# Nanobody mutations at the interface with a DUF433 domain-containing protein

The target was a DUF433 domain-containing protein from a Chloroflexota bacterium.

Target sequence: MATSKTKLHDERLIAEHVEPKDFRAGGRADARTSGGVPIWALIGHLRVVEGGVDEVASAYDLPREEVEAALAYYRRNKAYIDARLLLNSD

Starting nanobody, numbered sequentially rather than by an antibody scheme: QVQLQESGGGLVQAGGSLRLSCAASGTTLRIKGGGWYRQAPGKEREFVAAINSRDGTMYADSVKGRFTISRDNAKNTVYLQMNSLKPEDTAVYYCAVELDTGIDIFPDLYWGQGTQVTVSS

This is the structural model for those sequences.
Amino acid sequence: MATSKTKLHDERLIAEHVEPKDFRAGGRADARTSGGVPIWALIGHLRVVEGGVDEVASAYDLPREEVEAALAYYRRNKAYIDARLLLNSD
Amino acid sequence: QVQLQESGGGLVQAGGSLRLSCAASGTTLRIKGGGWYRQAPGKEREFVAAINSRDGTMYADSVKGRFTISRDNAKNTVYLQMNSLKPEDTAVYYCAVELDTGIDIFPDLYWGQGTQVTVSS
Repeated sequence: MATSKTKLHDERLIAEHVEPKDFRAGGRADARTSGGVPIWALIGHLRVVEGGVDEVASAYDLPREEVEAALAYYRRNKAYIDARLLLNSD
Repeated sequence: QVQLQESGGGLVQAGGSLRLSCAASGTTLRIKGGGWYRQAPGKEREFVAAINSRDGTMYADSVKGRFTISRDNAKNTVYLQMNSLKPEDTAVYYCAVELDTGIDIFPDLYWGQGTQVTVSS
């Protein structure tokens, strides 16, 4: 389980790097980092690379912190992001 | 202008069944896939079920074996069959769909306005 210190760190990353979406524009399922990449896309890429956050950040030309924010957001919204990945997997 | 129309909600006794429908109108765009989410009073919206363009599915643990998501391409509609309903299933149910724009590599979902499902004990 995440500690209180980890939860505070995750909340800071989300506040700094994740742009909320209007409900009619996808809401939590389609949230994006400030660099414009959907959280679900970053999480999907993280699942298939061995180089982790640094490799994904390089691939999308994003600061490392935005990919870390995607992970923080995913931890709080797992079902939304997993379902959104399912929709994209055809 | 794209509009999603949810229907099939209502009041039902525990153990009963309902079928929710979500149809896209105001567009020639096809539904690639969709999902259902629900929100009970005082709770956050939660995932219920999703289906993609190849009929792959995902369900929340609380509904597995009782709910079935499906889609009908000819009618441009996504369905949720809800069986063995429990009072805990009482919520507003929202549909969300991905439309095939053919252009956007990161398309946003479109959300319905919600339909009330009330399961009495």

All structures and outcomes here came from computer predictions, and none was measured experimentally.

## CDR3 positions 106 and 109

The verdict on tryptophan in place of Phe106, in the binder's CDR3, was improved predicted binding. Phenylalanine had rested against target Val37, Pro38, Trp40 and Ala41, with a backbone hydrogen bond to Arg32. Tryptophan kept all of that and also reached target Tyr60, so the larger ring probably covered this hydrophobic patch more fully. This design became the reference, the best so far and the base for further mutations.

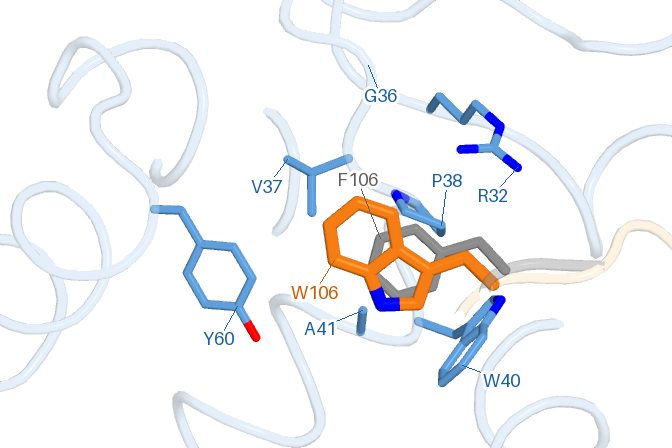
Tryptophan in place of Phe106 near target Pro38, Trp40 and Tyr60, with the old side chain gray, the new one orange and target residues blue. Each close-up shows one of several predicted models, with close polar atoms joined by dashes; only those that persist from model to model count as bonds in the text.

As far as predicted binding went, serine in place of Leu109, also in CDR3, was highly detrimental. Leucine had lain against target Asp30, Arg84 and Leu87. Serine kept the backbone hydrogen bond to Asp30 and added a side-chain one, but lost the packing, while binder Arg45 lost its backbone bond to target Arg28. The new polar contact seemed a poor substitute for buried hydrocarbon.

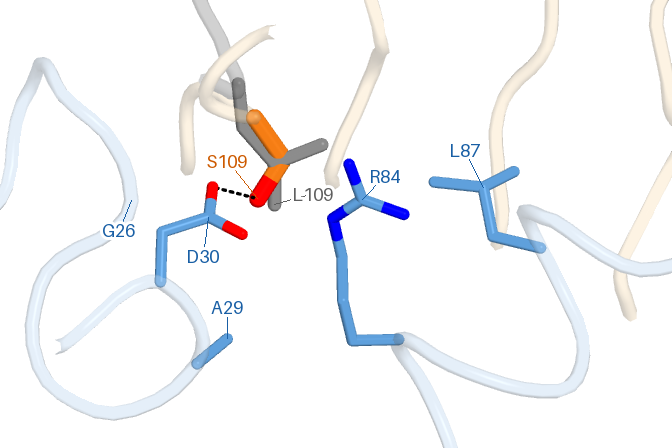
Serine in place of Leu109, with target Asp30, Arg84 and Leu87.

Introducing aspartate in place of Leu109 gave a steep decline in predicted binding. The complex could not be modelled reliably, so its contacts were unknown. Plausibly, a negative charge was unwelcome beside target Asp30 and could not replace leucine's packing.

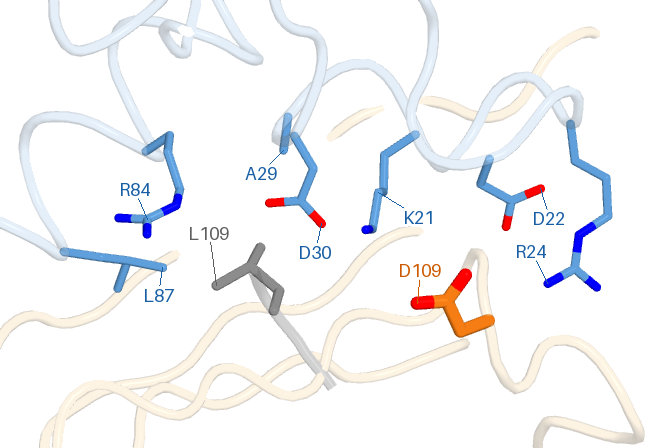
Aspartate in place of Leu109, overlaid on the reference pose, with target Asp30, Arg84 and Leu87.

## Position 56 in CDR2

With tyrosine in place of Gly56, predicted binding came out about equal to the reference. Glycine had only grazed target Leu86, and the much larger ring did no more. There appeared to be room for bulk here, but tyrosine made no use of it, and the mutation was not kept.

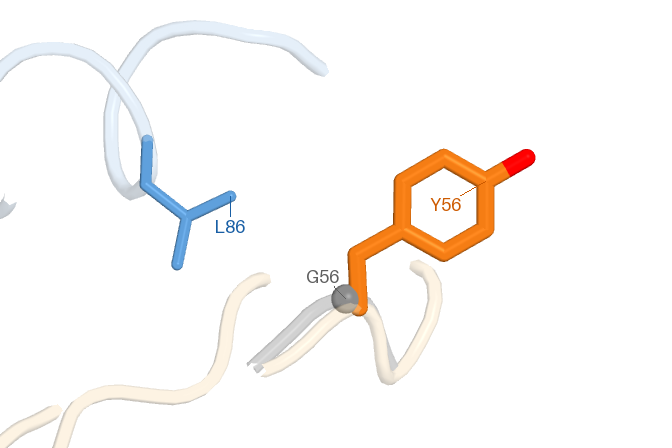
Tyrosine in place of Gly56, with target Leu86.

## The CDR3 and CDR2 contact surfaces

When it came to phenylalanine in place of Leu109, predicted binding got much worse. No trustworthy pose emerged. Hydrophobicity alone was apparently insufficient: a flat, rigid ring may not have fitted where branched leucine had sat among target Asp30, Arg84 and Leu87.

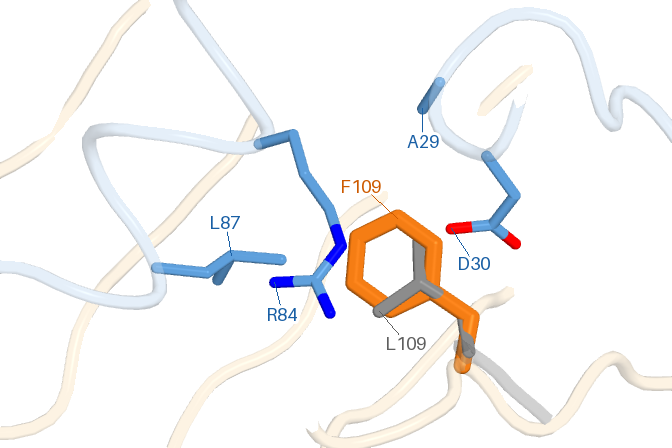
Phenylalanine in place of Leu109, with target Asp30, Arg84 and Leu87.

The verdict on arginine in place of Trp106 was sharply reduced predicted binding. Arginine retained the backbone bond to target Arg32 and still met Pro38 and Trp40, but let go of Val37, Ala41 and Tyr60. A new backbone bond from binder Glu46 to target Tyr80 did not compensate. A slender, charged chain was probably a poor cover for this broad nonpolar surface.

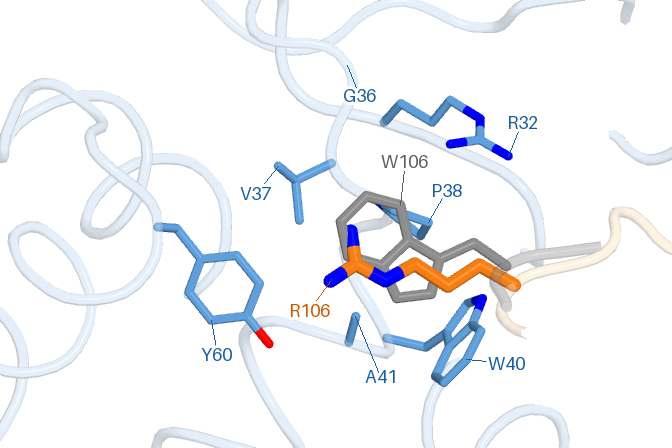
Arginine in place of Trp106, with target Val37, Pro38, Trp40 and Tyr60.

For predicted binding, combining asparagine in place of Ile51, lysine in place of Arg54 and histidine in place of Leu109 was very damaging. In CDR2, Ile51 had skimmed target Leu86 and Leu87, while Arg54 had leaned on Asp90 and hydrogen-bonded to its backbone. The variant had no dependable pose. Losing Leu109 was a likely contributor, given the earlier designs, but the three effects could not be separated.

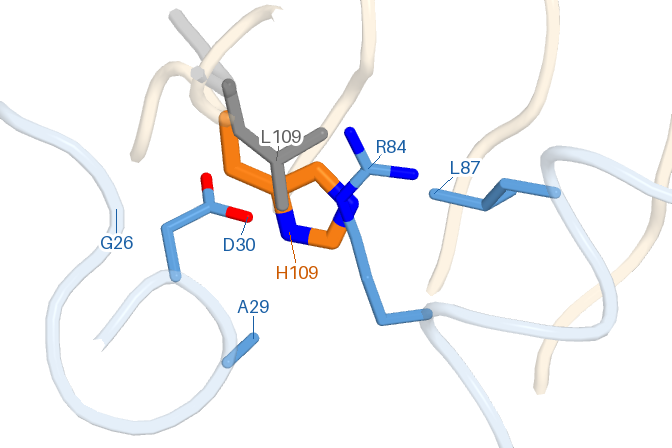
Histidine in place of Leu109, with target Asp30, Arg84 and Leu87.

Introducing threonine in place of Asn52, in CDR2, brought a large drop in predicted binding. Asparagine had hydrogen-bonded to the backbone of target Leu86 and to both backbone and side chain of Ser89, while packing against Leu86 and Leu87. Threonine kept only the Leu86 packing, and binder Lys32 lost its salt bridge to target Asp90. The shorter, branched side chain presumably lacked the amide's reach and bonding geometry.

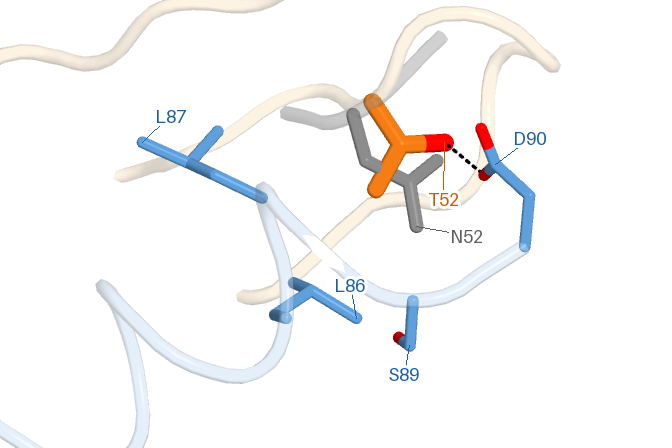
Threonine in place of Asn52, with target Leu86, Leu87, Ser89 and Asp90.

With glycine in place of Leu109, predicted binding came out far weaker than for the reference. The model could not place this binder with confidence. Glycine offered no side chain to set against target Arg84 and Leu87, and may also have loosened the loop.

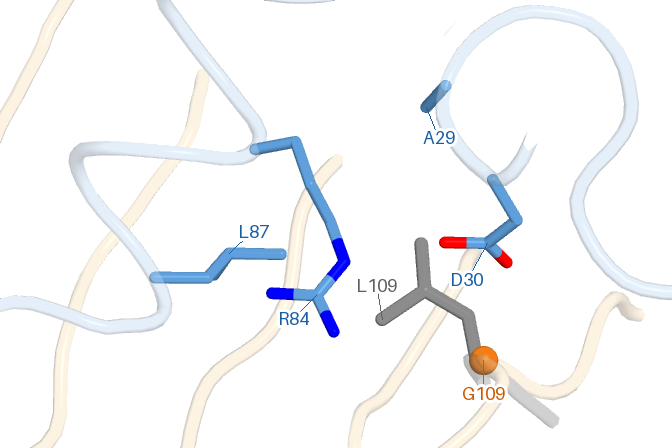
Glycine in place of Leu109, with target Asp30, Arg84 and Leu87.

## CDR3 around the target's Arg84 and Asp30

As for leucine in place of Glu98, in CDR3, predicted binding got better. Glutamate had formed a salt bridge with target Arg84. Leucine gave that up and settled against Leu87, which binder Asn52 stopped touching. Burying a charge costs favorable interactions with water, so a nonpolar neighbor for Leu87 may have been worth more than the ion pair. This design, carrying Trp106 and Leu98, became the reference.

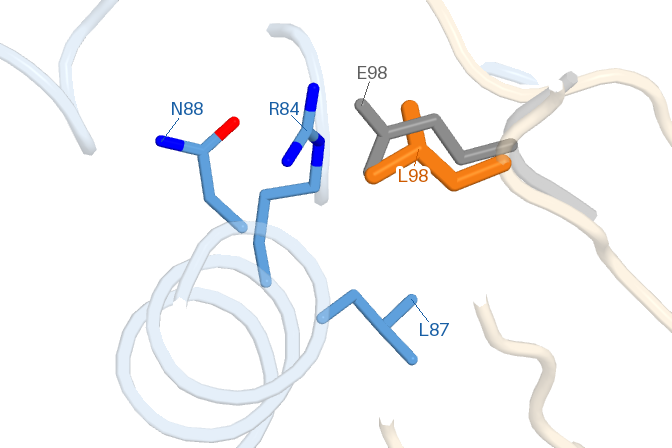
Leucine in place of Glu98, with target Arg84, Leu87 and Asn88.

The verdict on proline in place of Leu109 was greatly reduced predicted binding. Proline touched target Asp30 but lost the packing against Arg84 and Leu87. It also lost the backbone bond to Asp30, consistent with its lack of an amide hydrogen. Binder Asp108 lost its packing against Asp30, and new contacts from binder Leu98 to target Arg84 and binder Glu46 to target Tyr80 did not make up the difference.

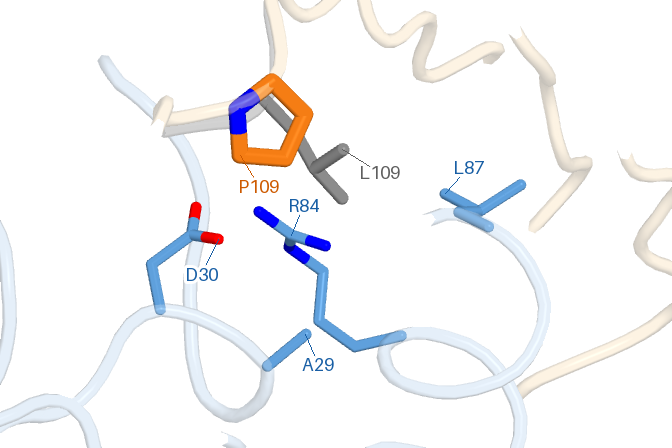
Proline in place of Leu109, with target Asp30, Arg84 and Leu87.

As far as predicted binding went, proline in place of Asp108, next door in CDR3, was neutral. Aspartate had formed a salt bridge with target Arg32 while pressing against the like-charged Asp30. Proline merely brushed Asp30, and binder Trp106 lost its backbone bond to Arg32. Relief from repulsion may have offset the lost attractions. The reference kept Asp108.

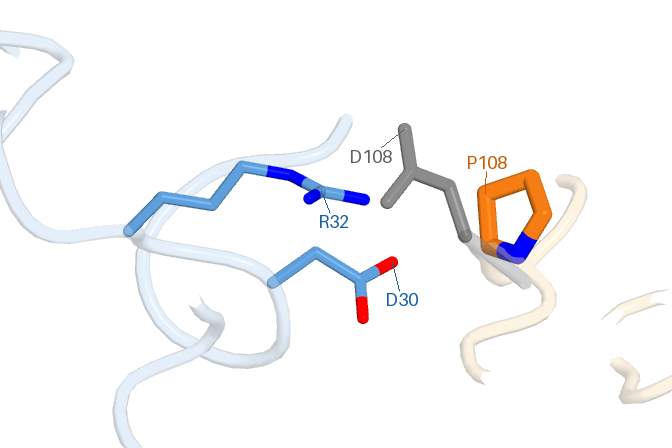
Proline in place of Asp108, with target Asp30 and Arg32.

Introducing glycine in place of Leu109, now alongside Leu98, gave a steep decline in predicted binding. The backbone bond to target Asp30 survived, but the packing against Arg84 and Leu87 vanished. Binder Leu98 picked up Arg84 and binder Asn52 picked up Leu87, without rescuing the design. This pointed to the leucine side chain itself as the important feature.

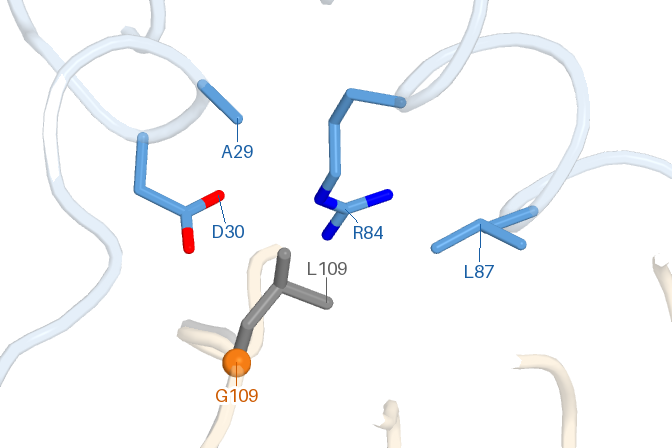
Glycine in place of Leu109 in the Leu98 background, with target Asp30, Arg84 and Leu87.

## Mutations spanning the CDR loops

With lysine in place of Gly33, glutamate in place of Asp108 and arginine in place of Leu109, predicted binding came out far below the reference. Gly33, in CDR1, had lain at the edge of target Leu87. No reliable pose was found. Positive charges near Leu87 and Arg84 could have been unfavorable, though no single mutation could be blamed.

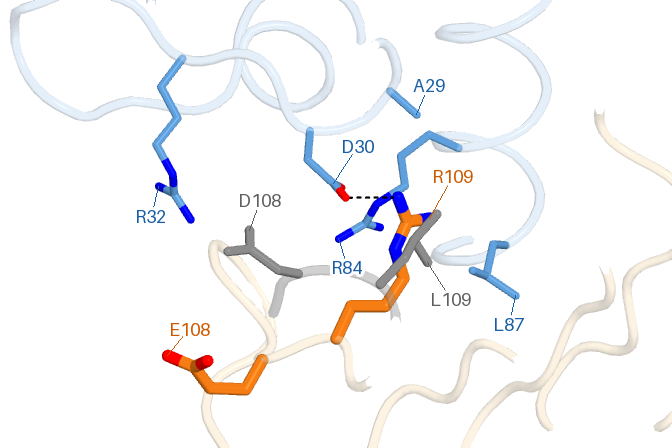
Arginine in place of Leu109 and glutamate in place of Asp108, with target Asp30, Arg32, Arg84 and Leu87.

When it came to glycine in place of Asp55, isoleucine in place of Gly56 and aspartate in place of Gly102, predicted binding got better. Position 55 in CDR2 and position 102 in CDR3 had no lasting target contact before or after. Ile56 packed against target Leu86, which glycine and tyrosine had only grazed. Binder Lys32 gained packing against target Asn88 and a hydrogen bond to its backbone, and binder Ser53 bonded to target Asp90, although binder Asn52 lost its bond to the Leu86 backbone.

The branched isoleucine may have suited Leu86, or CDR2 may have settled differently, but none of these mutations was tested alone. All three went into the new reference.

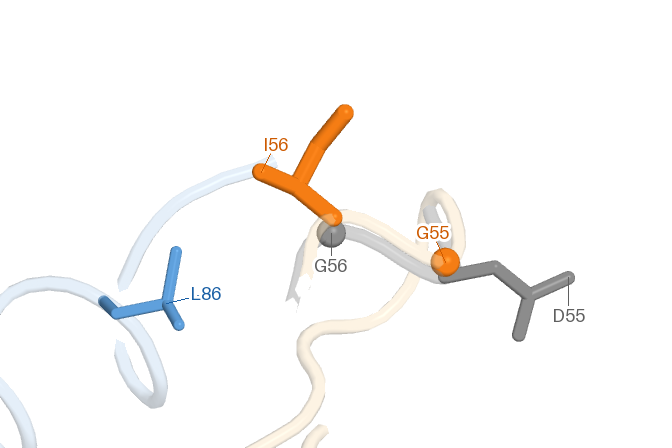
Isoleucine in place of Gly56 and glycine in place of Asp55, with target Leu86.

The verdict on aspartate in place of Leu98, tyrosine in place of Trp106 and aspartate in place of Pro107 was much reduced predicted binding. Asp98 traded packing against target Arg84, Leu87 and Asn88 for a salt bridge to Arg84. Tyr106 kept target Pro38 and gained Ala41, but lost Val37, Trp40 and Tyr60. Asp107 preserved proline's backbone bond to Arg84.

Binder Lys32 also lost hold of target Asn88 and Asp90, while binder Arg45 and Tyr94 gained target Phe23. Lost hydrophobic coverage was a plausible cause, although the mutations' shares were unknown.

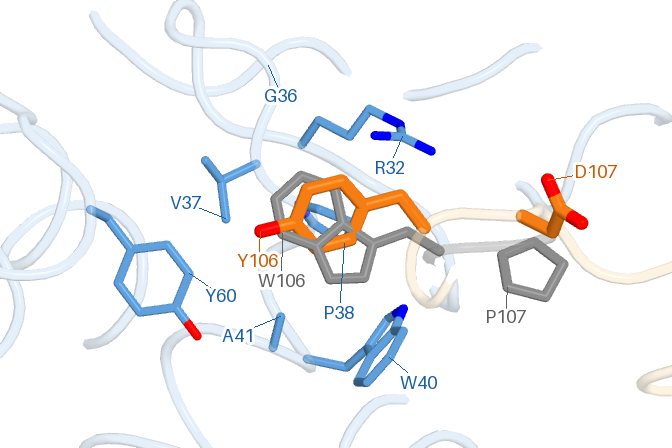
Tyrosine in place of Trp106 and aspartate in place of Pro107, with target Val37, Pro38, Trp40 and Tyr60.

## Around the target's Leu87

For predicted binding, alanine in place of Gly35, in CDR1, was neutral. The added methyl turned a glancing contact with target Leu87 into real packing, but binder Trp111 lost its hydrogen bond to the backbone of target Ala25. These small changes may have cancelled, and the reference stood.

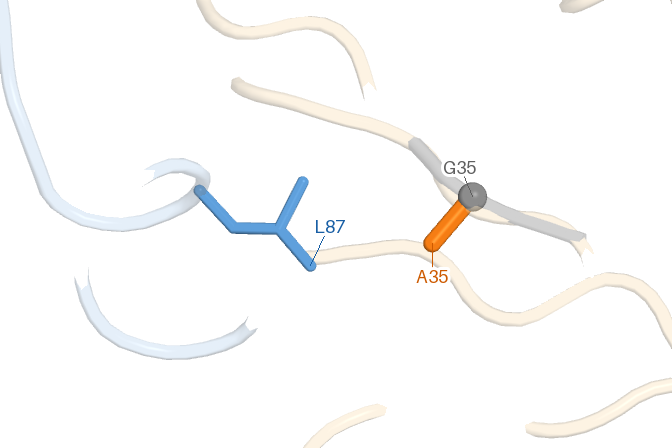
Alanine in place of Gly35, with target Leu87.

Introducing alanine in place of Gly34, also in CDR1, produced no real shift in predicted binding. Like glycine, alanine scarcely reached target Leu87. Binder Lys32 lost its salt bridge to target Asp90, and binder Trp111 lost contact with target Ala25. The contacts did not explain why this cost so little. The mutation was not kept.

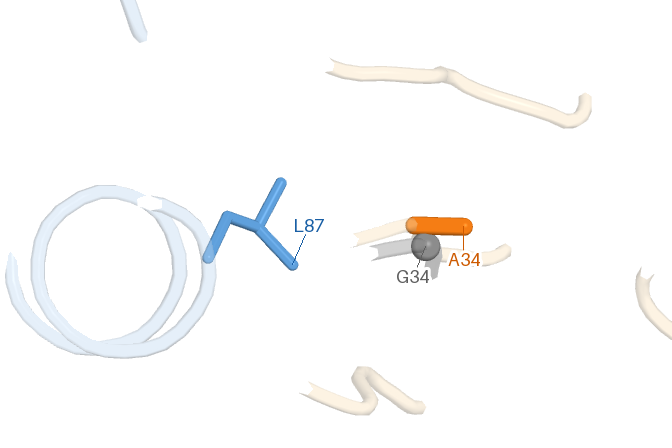
Alanine in place of Gly34, with target Leu87.

With glutamine in place of Gly33, histidine in place of Leu98 and arginine in place of Trp106, predicted binding came out far weaker than for the reference. The binding pose was too uncertain to interpret. Arg106 had already been costly alone, while the effects of the two polar side chains near target Leu87 remained unresolved.

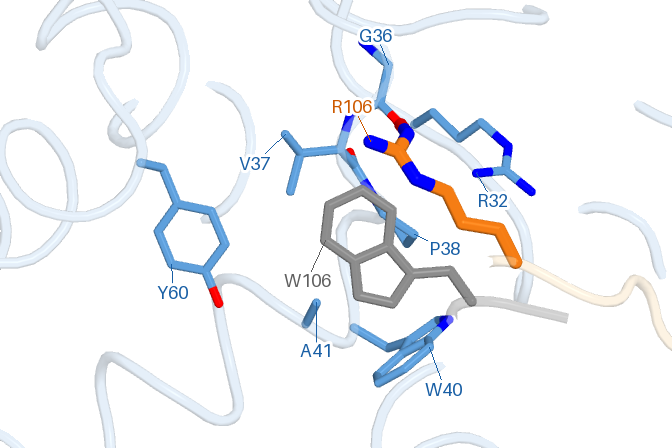
Arginine in place of Trp106, with target Val37, Pro38, Trp40 and Tyr60.

## The whole interface

The best design carried Gly55, Ile56, Leu98, Asp102 and Trp106. It was predicted to bind far better than the starting nanobody, with a confidently modelled interface.

Its sequence: QVQLQESGGGLVQAGGSLRLSCAASGTTLRIKGGGWYRQAPGKEREFVAAINSRGITMYADSVKGRFTISRDNAKNTVYLQMNSLKPEDTAVYYCAVLLDTDIDIWPDLYWGQGTQVTVSS

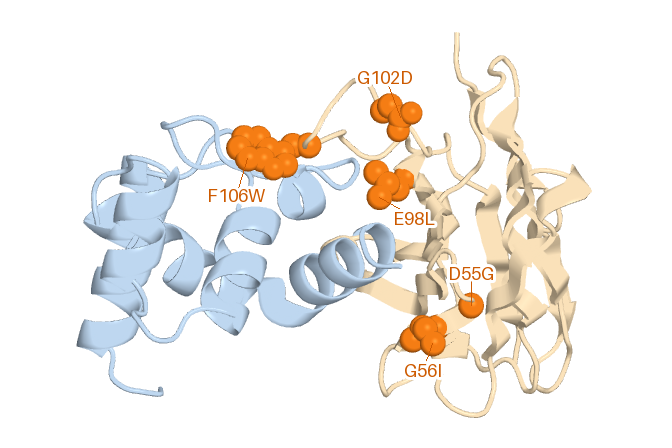
The whole complex, with the target pale blue, the binder pale orange and side chains that differ from the start as orange spheres.

The predictions favored an interface anchored by hydrophobic CDR3 side chains. Binder position 106 did best with tryptophan, spanning target Val37, Pro38, Trp40 and Tyr60. Position 109 needed leucine against target Arg84 and Leu87, and every design that replaced it fared far worse. At position 98, leucine beside target Leu87 was preferred to a salt bridge with Arg84.

In CDR2, the predictions favored Asn52 for hydrogen bonding around target Ser89, with binder Ser53, Arg54 and CDR1's Lys32 engaging target Asp90. Ile56 against target Leu86 was favored as part of its three-mutation set. Framework residues Tyr37, Glu44, Arg45 and Phe47 met target Arg28, Ala79, Tyr80 and Ala83, but were never varied. Binder positions 34, 35 and 108 tolerated their single substitutions without gain.

The changes to avoid, by these predictions, were replacing Leu109, swapping Asn52 for threonine, and giving up hydrophobic coverage at 98 or 106 for a charged side chain.